Engineer: Which surface of the target does the binder cover?

Analyst: Mostly a patch of strands and neighbouring loops on the chemotaxis protein CheW from Methanomicrobiales, with hydrophobic side chains among charged ones. Every structure and outcome here is a computed prediction, untested by experiment.

Engineer: The target sequence is MHDVVEFALGKENYALDIEYAREIVEMMPITPIPRAPHYLKGIINLRGEITNILDINQMLGISASTEFGGKKIIILSPEACGGENIGIIVDDVYSVIQIHEADIEHLGDSITELSGYIKGILQVSGRGLTEKKDEKNLLIWIDIYRLLSDLLGE

The starting minibinder is SEEREMLERIAERYYRENEKELKRKGVSLKTVKLNMGILYVFVRKEGLSEEELYERFKRFMERILSN

In silico complex, binder last:
């Protein structure tokens, strides 16, 4: 059994393991850093601490769409980021849900070799605490720890 | 489930009690519910009563809103 945060990037729905999420905050002005890498949108001051705001779309090979909704920031746990203060900008956050083994469709080794950041595909009904009507959704379950390790390690 | 209903009661109570500040900061009931779900996963093994969990959630949200 796993708990995950369900979120949107571009046209797809994703999930990350909840132990890597610390809190969800509303979009706020981000201070850009001149000449920063494309994945670093900038910084915010979160309760007196500088927090780096990252765009992970490129690492996932997708183009984000901002046309259809307000964005949110998922503040990541320090354990996911080697102690750094990191947030990721996403198109929306939908739910916190429990995943049972029966909901997991495991990917073959060849797919994991191509991406390396996808743990599997989740087939889930409804949306956690938001009480949406039951409907199966496909979520791309990402390995946020590995993604950030690769992104920030070089 | 009973846990889901409890968490929703806590989130909705918090929203009602703090609606003016939450609206001023653009924080929706949906976002309050999401953060209740996150907190619960980290504290559910502590055996908290509903009121103890509400007080924990209040402190959690006060920290979030202090930006």

What does p.Glu8Leu/p.Ser28Thr/p.Ile38Phe/p.Asn67Leu do?

Analyst: Binder Glu8 and Ser28 graze target Glu131 and Glu26. Ile38, in the second helix, rests on target Glu23 and Ile24, and terminal Asn67 contacts target Leu46 and Arg47's backbone. Predicted binding is reduced, with no reliable pose. Phenylalanine may be too bulky, but no mutation can be singled out.

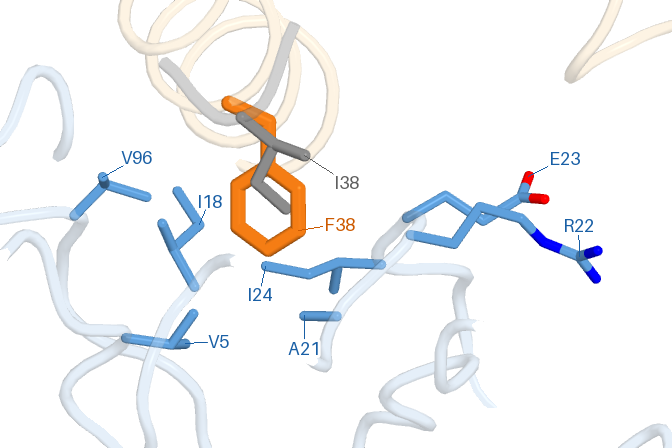
Binder p.Ile38Phe near target Glu23 and Ile24, with the old side chain gray, the new one orange and target residues blue. Dashes in these pictures mark polar contacts in a single prediction; a bond that most other predictions lack is treated as absent in the text.

Engineer: What about p.Phe60Tyr/p.Ile64Lys, in the third helix?

Analyst: Phe60 brushes target Arg22 and Glu23, while Ile64 leans on Glu23. The pair reduces predicted binding and leaves the placement uncertain. Lysine might be repelled by the target's nearby arginines, though tyrosine could equally be responsible.

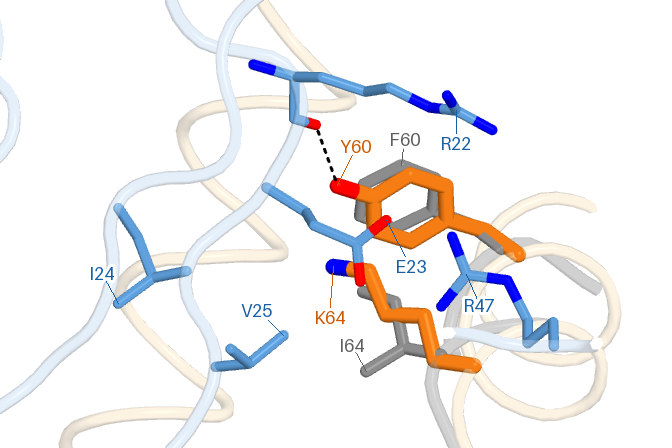
Binder p.Phe60Tyr/p.Ile64Lys beside target Arg22, Glu23 and Arg47.

Engineer: And p.Thr31Ile alone?

Analyst: Thr31, in the second helix, touches target Glu26 and hydrogen-bonds to it. Predicted binding is greatly reduced, and no dependable pose emerges. Isoleucine keeps the branched shape but lacks the hydroxyl, so that hydrogen bond probably matters.

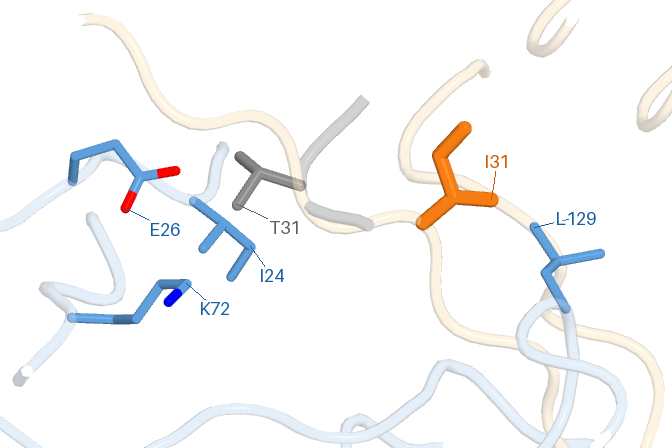
Binder p.Thr31Ile, overlaid on the earlier pose, near target Glu26 and Lys72.

Engineer: How does p.Ile38Leu fare?

Analyst: Ile38 lies against target Glu23 and Ile24. Predicted binding is improved, making this variant the running best. Leu38 keeps Glu23 and reaches target Ile18. Leucine branches farther from the backbone, which may fit this hydrophobic spot better and also suits a helix.

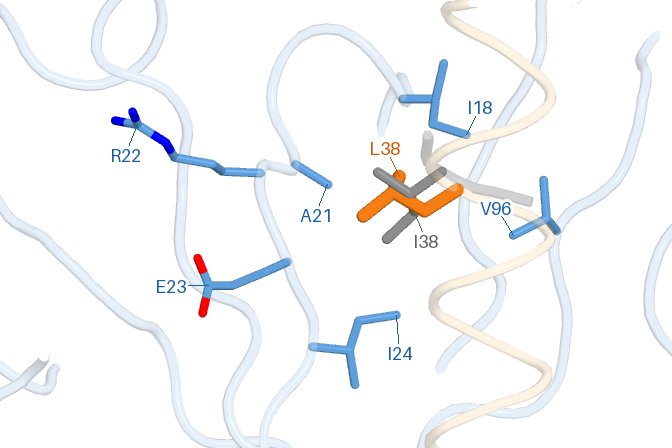
Binder p.Ile38Leu among target Ile18, Glu23 and Ile24.

Engineer: What happens with p.Leu34Phe/p.Arg44Glu?

Analyst: Both are in the second helix. Leu34 covers target Ile24, Val93 and Ser95, and Arg44 forms a salt bridge with target Asp3. The result is sharply reduced predicted binding, without a trustworthy pose. Glutamate would repel Asp3 and the ring may crowd the strand, but their effects are not separated.

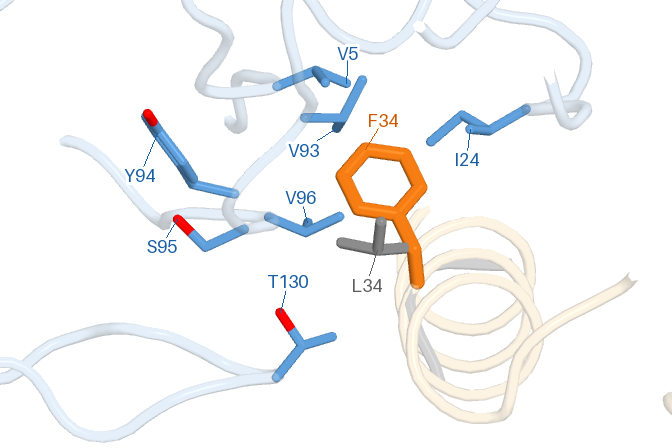
Binder p.Leu34Phe, overlaid on the earlier pose, by target Ile24, Val93 and Ser95.

Engineer: Take p.Arg4Lys/p.Phe42Ile/p.Phe60Met/p.Asn67Lys.

Analyst: First-helix Arg4 lies along target Leu129, Glu131 and Lys132, and second-helix Phe42 rests on target Glu19. Phe60 makes only glancing contact, while Asn67 bonds to target Asn45's backbone and touches Arg47. Predicted binding is heavily reduced. With no credible pose, the cause is unclear, though lysine beside target Arg47 could be unfavorable.

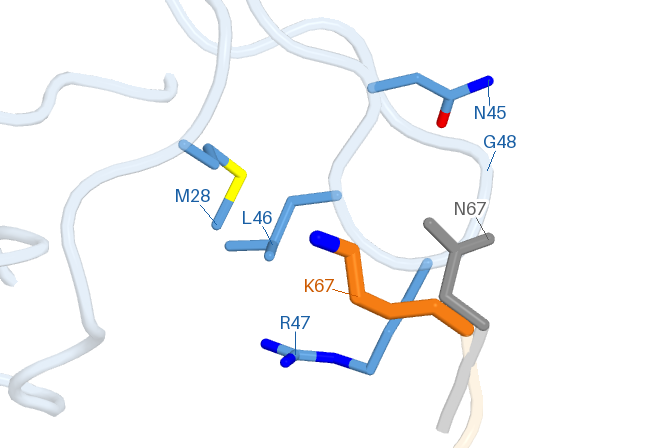
Binder p.Asn67Lys near target Asn45, Leu46 and Arg47.

Engineer: And p.Lys30Ala/p.Thr31Ile/p.Leu38Ile/p.Gly47Asn?

Analyst: Second-helix Lys30 salt-bridges target Asp92 and bonds to Val93's backbone. Thr31 holds target Glu26, Leu38 meets target Ile18 and Glu23, and the binder's loop residue Gly47 has no lasting contact. Predicted binding is far reduced, and the pose is unresolved. That fits earlier comparisons, where isoleucine is the poorer choice at both 31 and 38.

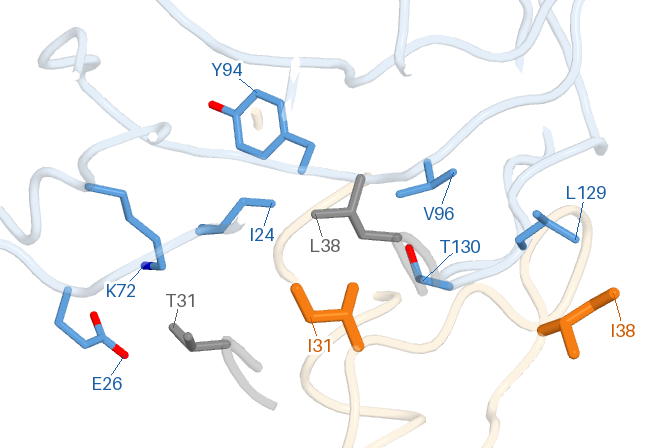
Binder p.Thr31Ile/p.Leu38Ile, overlaid on the earlier pose, with target Ile24, Glu26 and Val96.

Engineer: What does p.Lys30Ser do by itself?

Analyst: Lys30 links to target Asp92 and Val93. Replacing it reduces predicted binding. Ser30 only skims target Lys72, so in this setting the short side chain seems to give up those links for little return.

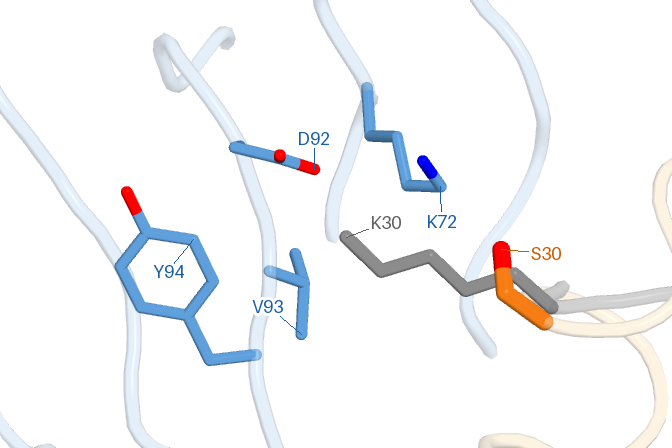
Binder p.Lys30Ser near target Lys72, Asp92 and Val93.

Engineer: How about p.Phe42Lys?

Analyst: The Phe42 ring sits against target Glu19. Predicted binding is greatly improved, and this joins Leu38 in the running best. Lys42 hydrogen-bonds to the backbone of target Ile18 and Ala21. Its amino group probably satisfies exposed carbonyl oxygens, which a phenyl ring cannot do.

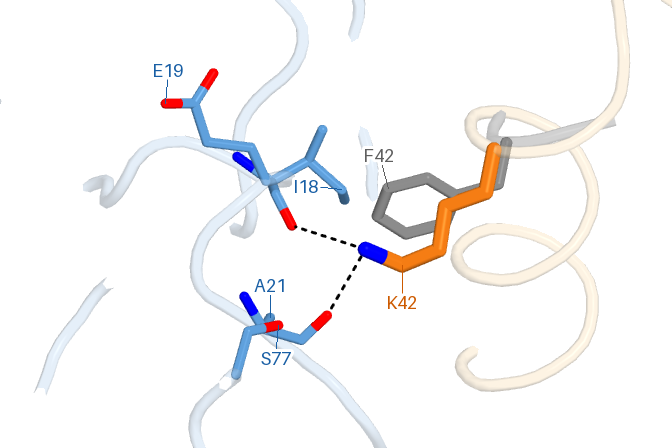
Binder p.Phe42Lys beside target Ile18, Glu19 and Ala21.

Engineer: What comes of p.Lys30Leu/p.Gly37Met?

Analyst: Lys30 still holds target Asp92 and Val93, while Gly37, two helical turns along, hardly meets target Val96. Here predicted binding is strongly reduced. Met37 does rest on Val96, but Leu30 finds no stable partner. The lost polar links may outweigh the new packing, or methionine may be too large.

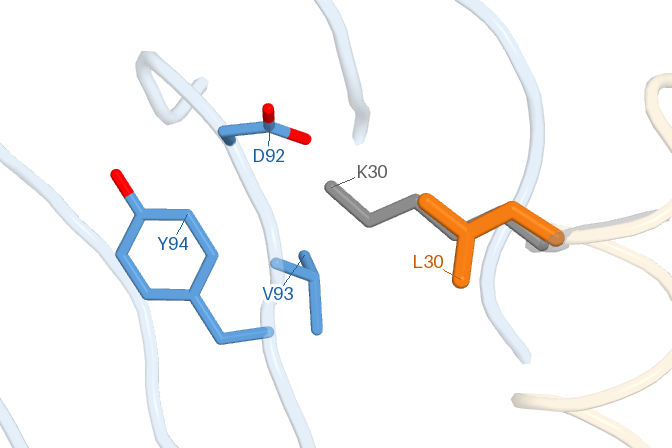
Binder p.Lys30Leu near target Asp92, Val93 and Tyr94.

Engineer: And p.Lys42Glu?

Analyst: Lys42 bonds to the backbone of target Ile18 and Ala21. Reversing its charge reduces predicted binding. Glu42 keeps no consistent contact, presumably because a carboxylate cannot donate hydrogen bonds to carbonyls, and target Glu19 may repel it.

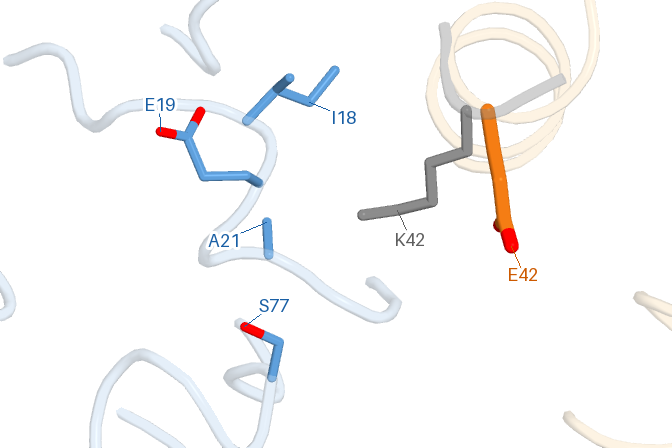
Binder p.Lys42Glu by target Ile18, Glu19 and Ala21.

Engineer: What does p.Leu38Ala give?

Analyst: Leu38 nestles among target Ile18, Glu23 and Ile24. Predicted binding is severely reduced, with no convincing placement. A methyl group likely leaves a gap, which suggests that leucine's packing is central to the interface.

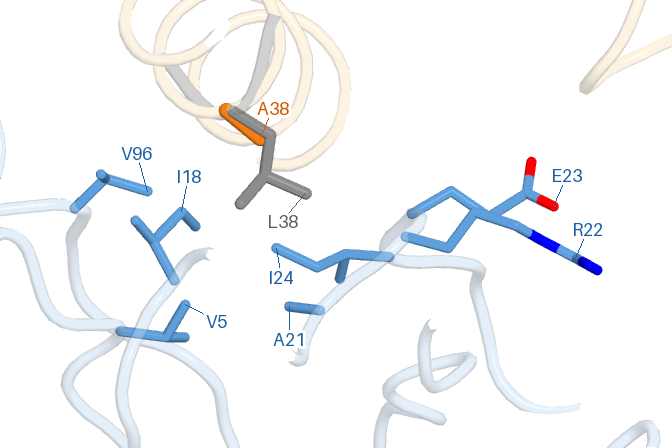
Binder p.Leu38Ala among target Ile18, Glu23 and Ile24.

Engineer: Consider p.Gly37Ala/p.Val41Ala.

Analyst: Gly37 is just within reach of target Val96, and Val41, a turn later, sits on target Asp3 and Ile18. Together the mutations improve predicted binding, and both enter the running best. Ala37 meets target Val96 and Leu129, and Ala41 keeps valine's partners. Binder Leu38 gains target Ala21, while Leu34 loses target Ile24. The alanines may steady the helix and let it settle closer, though neither earns the credit alone.

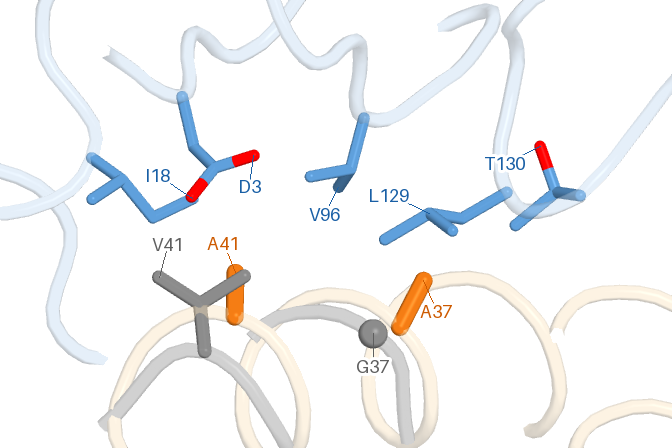
Binder p.Gly37Ala/p.Val41Ala facing target Asp3, Ile18, Val96 and Leu129.

Engineer: What of p.Thr31Asp/p.Lys33Leu/p.Lys42Arg/p.Ser66Tyr?

Analyst: Thr31 bonds to target Glu26, and Lys42 to the backbone of target Ile18 and Ala21. Lys33 and Ser66 lightly touch target Thr130 and Arg47, respectively. Predicted binding is reduced by a wide margin. Asp31 pairs with target Lys72 but puts its negative charge beside Glu26, and binder Ser28 loses its bonds to Glu26. Arg42 retains only Ala21, Leu33 rests on Thr130, and Tyr66 has no regular partner. Disruption around Glu26 is one plausible cause.

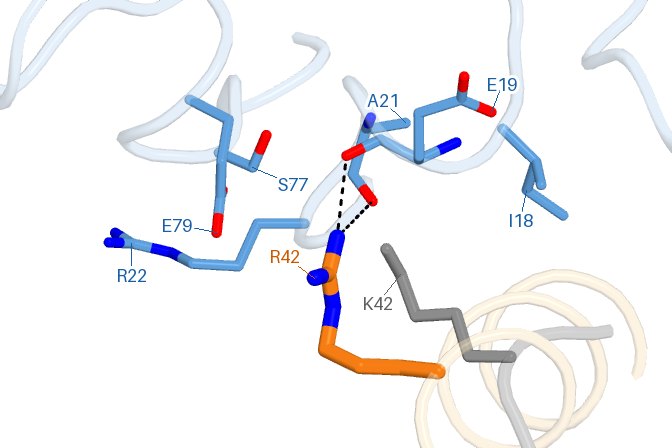
Binder p.Lys42Arg near target Ile18, Glu19 and Ala21.

Engineer: And p.Leu29Tyr/p.Lys30Ser/p.Lys33Tyr/p.Leu34Ala?

Analyst: Leu29 has no persistent contact. Lys30 holds target Asp92 and Val93 but lies near the like-charged target Lys72. Lys33 grazes target Thr130, and Leu34 covers target Val93 and Ser95. Predicted binding is improved, so all four pass into the running best.

Ser30 now hydrogen-bonds to Lys72, Tyr33 takes over Ser95, and Ala34 keeps Val93. Tyr29 stays free of the target, and binder Thr31 loses its packing against target Glu26. Since serine alone reduces predicted binding in an earlier design, its value appears to depend on its neighbours. The smaller Ala34 may let it approach Lys72.

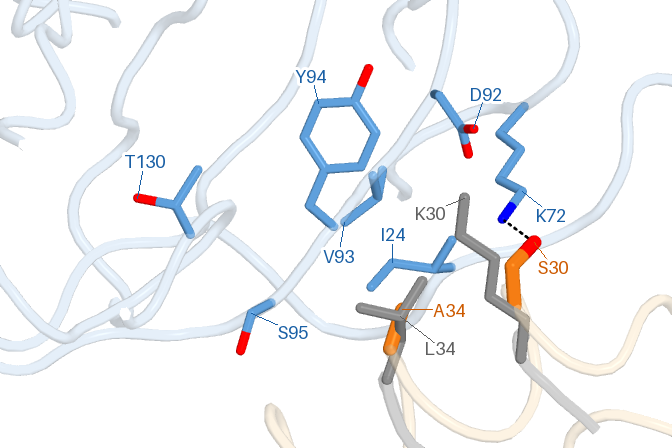
Binder p.Lys30Ser/p.Leu34Ala near target Lys72, Val93 and Ser95.

Engineer: How does p.Asn35Met/p.Arg44Trp/p.Phe60Asn/p.Arg63Lys turn out?

Analyst: Asn35 bonds to target Ile24's backbone, and Arg44 pairs with target Asp3. Phe60 skirts target Arg22 and Glu23. Arg63 lies against target Arg47 and makes a backbone hydrogen bond there, despite the like charges of Arg22 and Arg47. Predicted binding is much reduced, with no well-defined pose. Methionine and tryptophan cannot reproduce the polar links they replace, which may contribute.

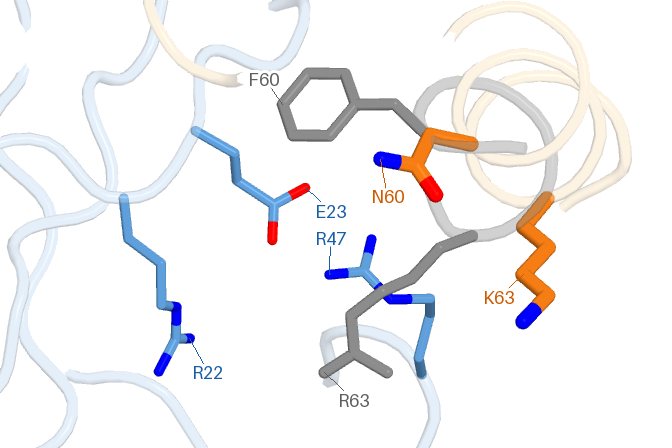
Binder p.Phe60Asn/p.Arg63Lys beside target Arg22, Glu23 and Arg47.

Engineer: Which design is best overall?

Analyst: The one carrying p.Leu29Tyr/p.Lys30Ser/p.Lys33Tyr/p.Leu34Ala/p.Gly37Ala/p.Ile38Leu/p.Val41Ala/p.Phe42Lys. Its predicted binding is greatly improved over the start, and its interface is modelled with confidence.

Its sequence is SEEREMLERIAERYYRENEKELKRKGVSYSTVYANMALLYAKVRKEGLSEEELYERFKRFMERILSN

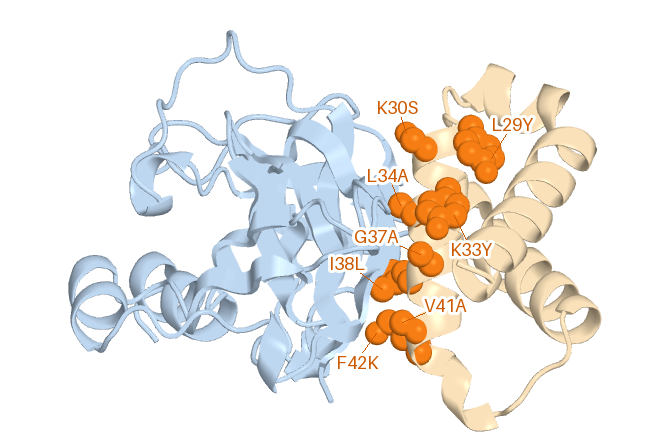
The whole final complex, with the target pale blue, the binder pale orange and side chains that differ from the start as orange spheres.

Engineer: So what does this target want from a binder?

Analyst: The predictions favor an interface carried by the second helix. Single mutations support leucine at binder position 38, against target Ile18, Ala21, Glu23 and Val96; lysine at 42, bonding to the backbone of target Ile18 and Ala21; and threonine at 31, offering a hydroxyl to target Glu26.

Alanines at binder positions 34, 37 and 41, with Ser30 and Tyr33, are favored only in combination. Binder Asn35 on target Ile24, Arg44 on target Asp3, and the third helix and tail near target Glu23 and Arg47 persist, though none is tested alone.

The predictions argue against alanine or isoleucine at 38, phenylalanine or glutamate at 42, isoleucine at 31, and removing Lys30 without reshaping its surroundings.